Q: The target is a DUF2384 domain-containing protein from a Gammaproteobacteria bacterium.

Target sequence: MVFKINKPFESERKISQSVIQVIELLGMYNAELARILGQQCGDIGELTSGQRCIKRGSNAWHQAALFIETYHLLFDYFDADSVAMYHWMRAHNKHLKGTPHLLIVDDNKLQSIHDYLCQLNQQKSQQADR

Starting nanobody, numbered sequentially: QVQLQESGGGLVQAGGSLRLSCAASGTIRYIYVMGWYRQAPGKEREFVAAITSSRSTDYADSVKGRFTISRDNAKNTVYLQMNSLKPEDTAVYYCAVRAYTPGTTIGTDYWGQGTQVTVSS

A: All structures and outcomes here are computed rather than measured, with each change judged by a model's score for the interface.

Q: What does R29S/G107M do to the nanobody?

A: It ranks worse than the start. R29 in CDR1 and G107 in CDR3 make backbone hydrogen bonds to target Q122 and E69. The variant has no reliable placement, so the cause is unclear.

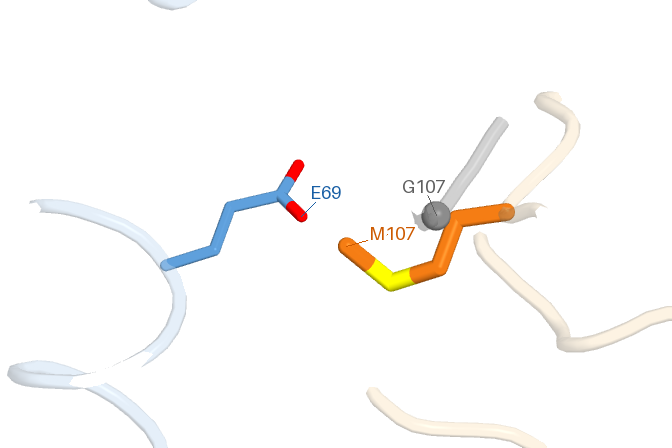
G107M near target E69, with the old side chain gray, the new one orange and target residues blue. Dashes in these pictures mark polar contacts in a single prediction; the discussion ignores those that don't recur across predictions.

Q: And R29W/S53D?

A: This is also inferior by the score, with an uncertain pose. S53 in CDR2 bonds through its backbone to target S125. Aspartate there might repel the target's nearby D76, though tryptophan could equally be responsible.

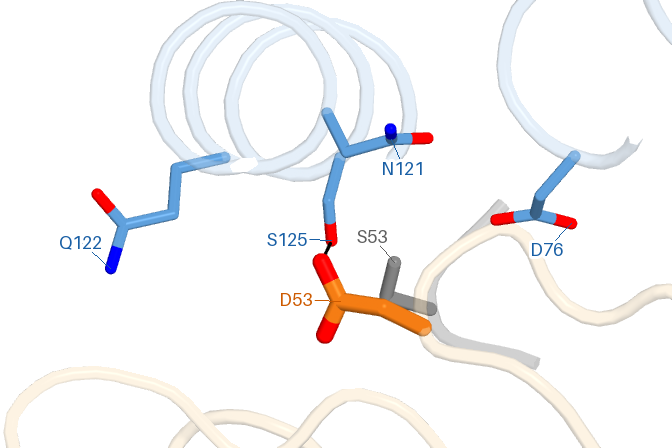
S53D with target D76, N121, Q122 and S125.

Q: What about I106L/D109Y in CDR3?

A: The pair ranks far better and becomes the current lead. Leucine keeps isoleucine's packing on the target's helical A65 and L66 and adds H62. Y109 rests against target loop residue N6, whereas aspartate touched I5. The nanobody shifts: its Y32 gains a hydrogen bond to target H114, while its Y100 and G107 lose theirs to E69. Better surface fit may explain the gain, but neither substitution is isolated.

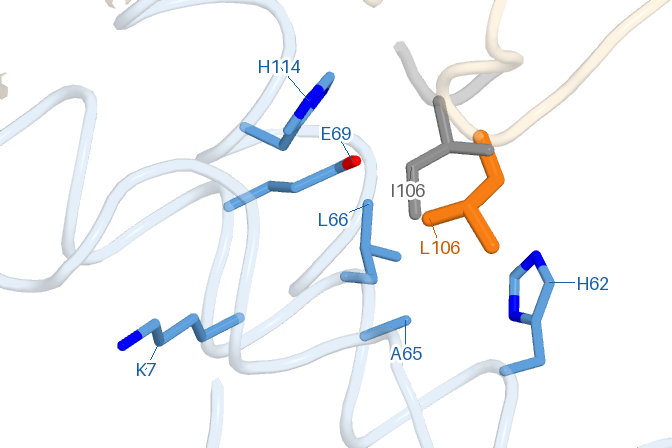
I106L with target K7, H62, A65, L66, E69 and H114.

Q: How does R29H fare on that lead?

A: It is predicted to destabilize the complex. Histidine retains the backbone bond to target Q122 but loses the salt bridge arginine now makes with D115, a plausible cost in this pose.

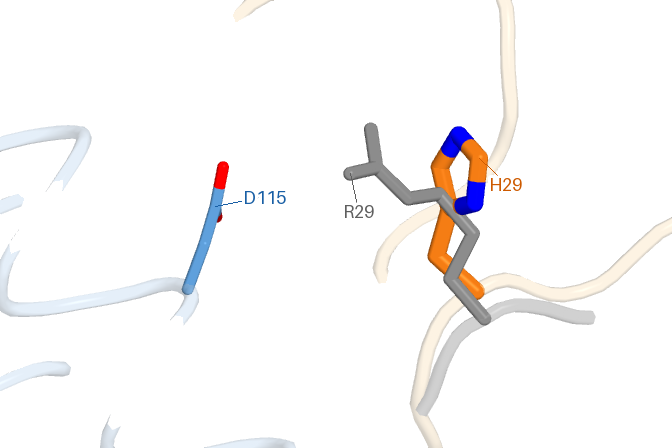
R29H beside target D115.

Q: And T52F/L106Q?

A: The variant ranks far worse and cannot be placed with confidence. Phenylalanine adds bulk in CDR2 where threonine grazes target D76, and glutamine puts a polar amide against A65 and L66. Either could fit poorly.

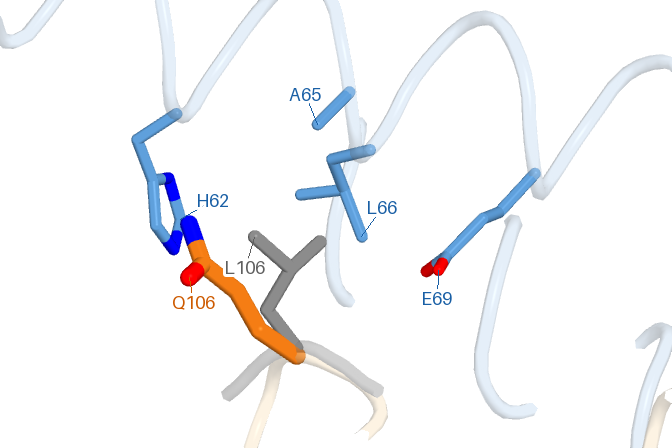
L106Q laid onto the earlier pose, with target H62, A65, L66 and E69.

Q: What happens with Y32K in CDR1?

A: It is far inferior by the score. Tyrosine hydrogen-bonds to target E69 and H114 and packs against E69 and L73. Lysine trades these for a salt bridge to D76, and the nanobody moves. The charge apparently cannot replace a ring that both packs and bonds.

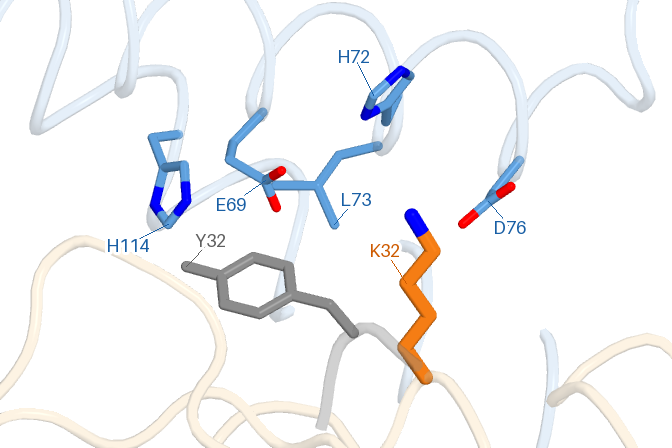
Y32K with target E69, H72, L73, D76 and H114.

Q: How about Y100R in CDR3?

A: That ranks worse. Tyrosine lies along the target helix at H114, D115 and C118, hydrogen-bonding to Q111 and D115. Arginine makes only a salt bridge to D115, suggesting that broad aromatic contact matters more here.

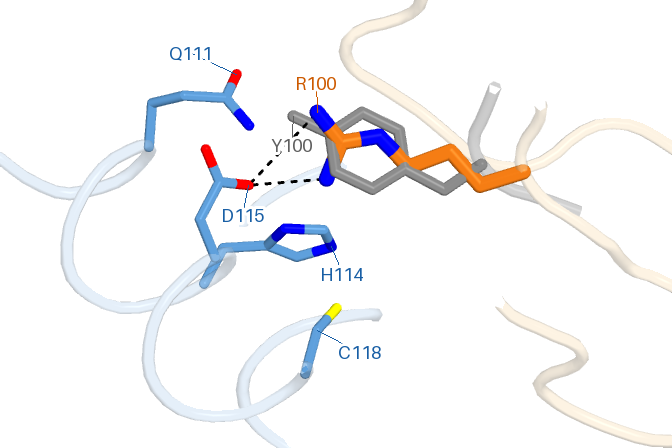
Y100R with target Q111, H114, D115 and C118.

Q: What follows from Y30S/Y32R?

A: The pair is predicted to destabilize the complex greatly, and no dependable pose emerges. Besides removing the Y32 ring, it takes away CDR1's Y30, which covers target L73, C118, N121 and Q122. Serine is probably too small to span them.

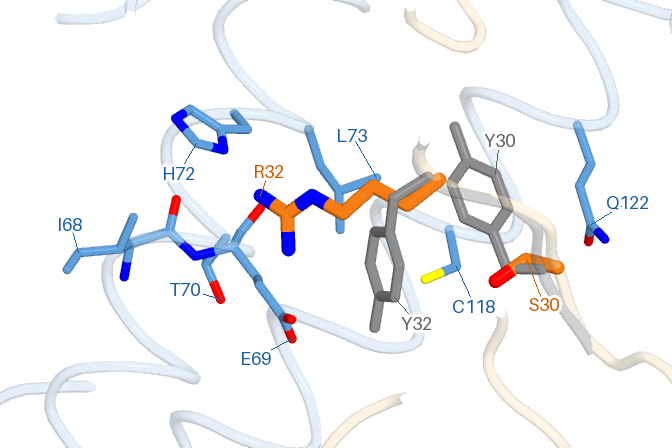
Y32R and Y30S laid onto the earlier pose, with target I68, E69, T70, H72, L73, C118 and Q122.

Q: And Y32R/V33A?

A: It is inferior by the score. Arginine gives up tyrosine's contacts to lean on target H72 and pair with D76, resembling lysine. In the shifted pose, the neighboring A33 touches target F3, whereas valine touched I5. Losing the ring may again be the cost.

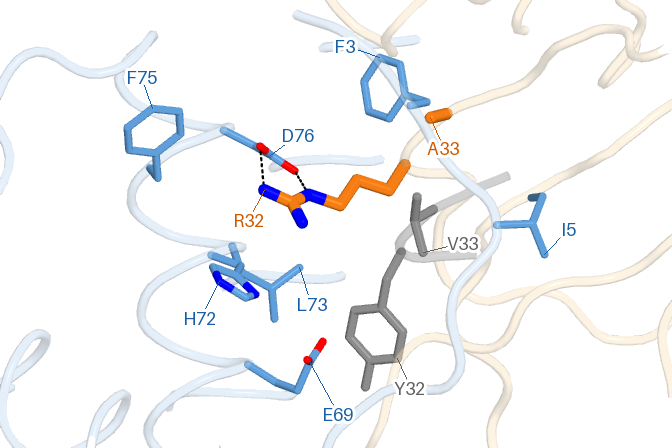
Y32R and V33A with target F3, I5, E69, H72, L73, F75 and D76.

Q: What does S53K/G107D do?

A: It ranks far worse, with unresolved contacts. The original serine and glycine only brush target D76 and E69, respectively. Both replacements need more room, and aspartate could repel E69.

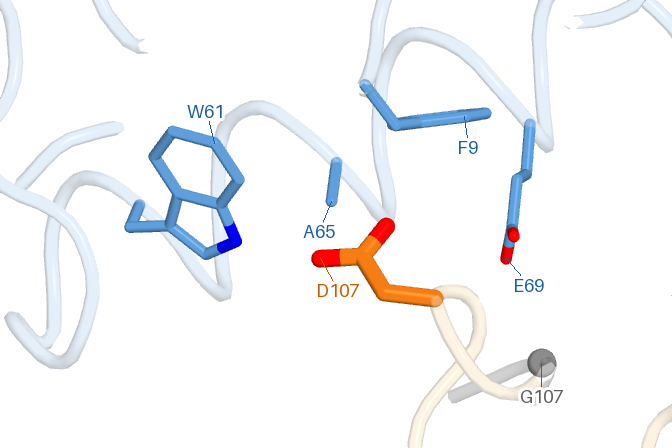
G107D laid onto the earlier pose, with target F9, W61, A65 and E69.

Q: What about Y100W/L106H?

A: It ranks about level, so the current lead stays. Tryptophan preserves the packing on target H114, D115 and C118 without tyrosine's hydrogen bonds. Histidine keeps leucine's contacts and adds a hydrogen bond to target H62. Both may be tolerated, or their effects may cancel.

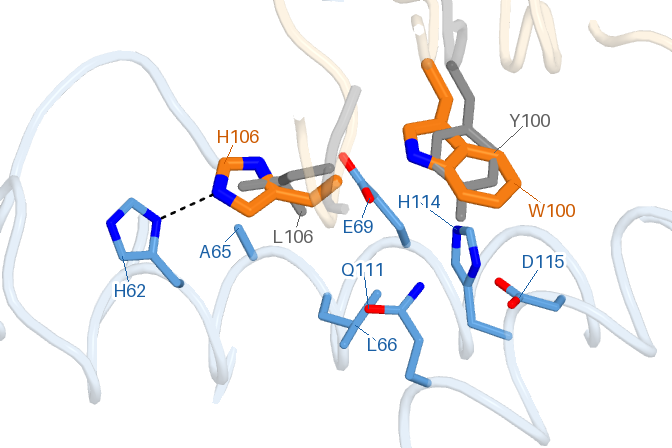
Y100W and L106H with target H62, A65, L66, E69, Q111, H114 and D115.

Q: And R29S/I51E?

A: This step is superior by the score, and both substitutions carry forward. Serine loses arginine's links to target D115 and Q122, and CDR2 position 51 has no lasting contact before or after. The pose shifts, letting nanobody T52 and the S53 backbone hydrogen-bond to target D76 and S125. The benefit may be indirect, since the substituted residues' own contacts don't explain it.

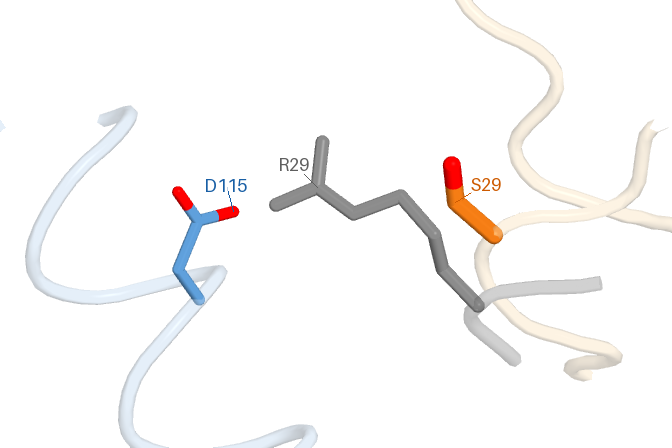
R29S beside target D115.

Q: From there, how does S54T/G107E do?

A: It ranks far worse and lacks a trustworthy pose. S54 in CDR2 sits against target K124, while G107 skims F9, E10 and A65. Threonine's extra methyl could crowd its site, or glutamate could be too large and acidic for glycine's place.

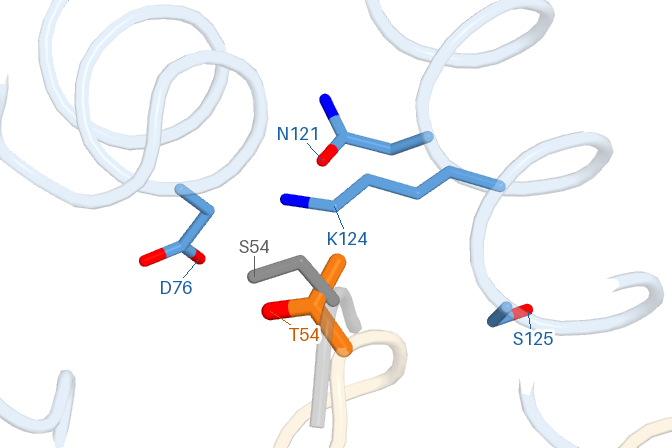
S54T with target D76, N121, K124 and S125.

Q: And S54D/Y109D?

A: A large destabilization is predicted, with the placement again uncertain. Aspartate at 54 might pair with target K124 but would also lie near acidic D76. The other substitution removes the ring now resting on target P8.

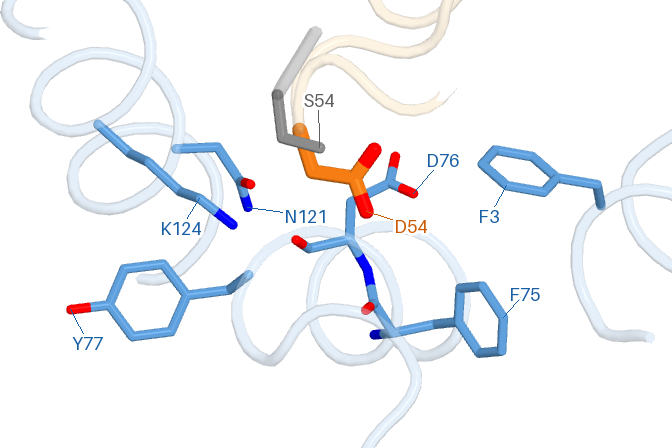
S54D laid onto the earlier pose, with target F3, F75, D76, Y77, N121 and K124.

Q: What about S29Q/S53R?

A: The pair is far inferior by the score and yields no clear pose. S29 has no persistent target contact, whereas the S53 backbone bonds to target S125. Arginine may crowd that close approach, though glutamine's share is unknown.

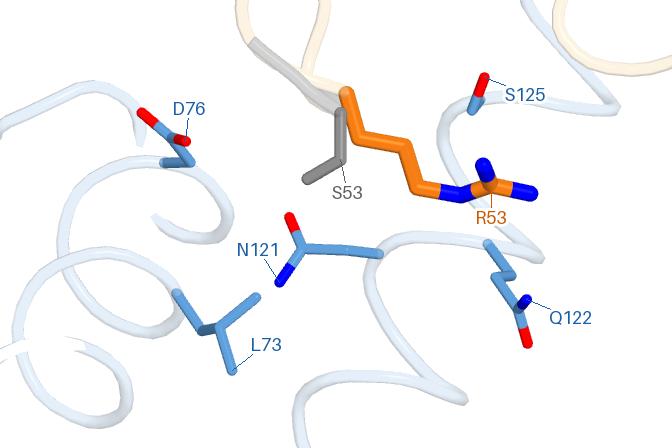
S53R laid onto the earlier pose, with target L73, D76, N121, Q122 and S125.

Q: How does L106P fare?

A: It is predicted to stabilize the complex and becomes the current lead. Leucine here touches target A65 and L66; proline also reaches H62. Nanobody T105 and R55 gain hydrogen bonds to target W61 and S125. Proline's compact, rigid ring may hold CDR3 in a shape that suits this helix.

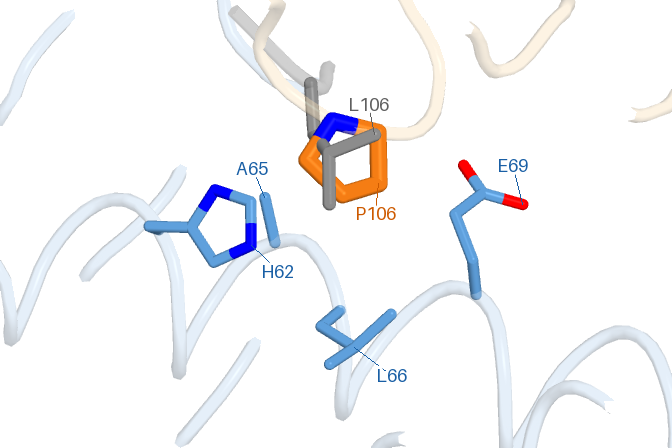
L106P with target H62, A65, L66 and E69.

Q: And T104L/P106L?

A: It ranks far worse. In CDR3, T104 grazes target H62, while L104 finds no stable partner. Leucine at 106 loses H62, the pose shifts, and nanobody T105 leaves target W61. Undoing the proline probably explains part of the drop, and T104L may add to it.

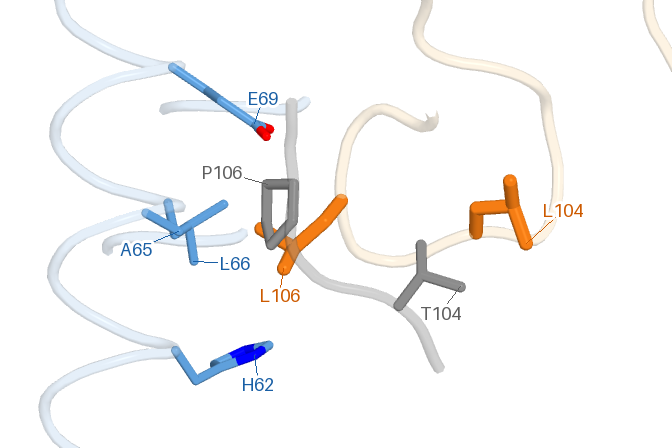
P106L and T104L with target H62, A65, L66 and E69.

Q: Which design is best overall?

A: The one carrying R29S/I51E/I106P/D109Y, which ranks far better than the start and has a confidently predicted interface.

Its sequence: QVQLQESGGGLVQAGGSLRLSCAASGTISYIYVMGWYRQAPGKEREFVAAETSSRSTDYADSVKGRFTISRDNAKNTVYLQMNSLKPEDTAVYYCAVRAYTPGTTPGTYYWGQGTQVTVSS

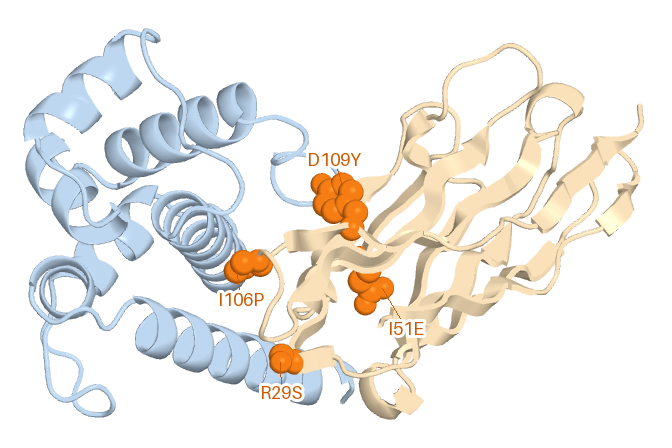
The whole final complex, target pale blue and nanobody pale orange, with side chains that differ from the start as orange spheres.

Q: What does this target want from a binder?

A: The predictions favor aromatic rings against its helices: nanobody Y30 on L73, C118 and Q122, Y32 on E69, L73 and H114, and Y100 on H114. They favor proline at 106 against target H62, A65 and L66. Y109 covers the target's N6 to P8 loop, though it was never changed alone.

In CDR2, the small polar T52, S54 and S56 hydrogen-bond to target D76, and the S53 backbone to S125. Nanobody R55 and R98 form salt bridges with target D129 and E69, but neither was varied.

The predictions argue against trading the rings at 32 or 100 for positive charges, even when a salt bridge results. They also disfavor larger or charged residues at 52 to 54 and 107, although that evidence comes only from paired substitutions.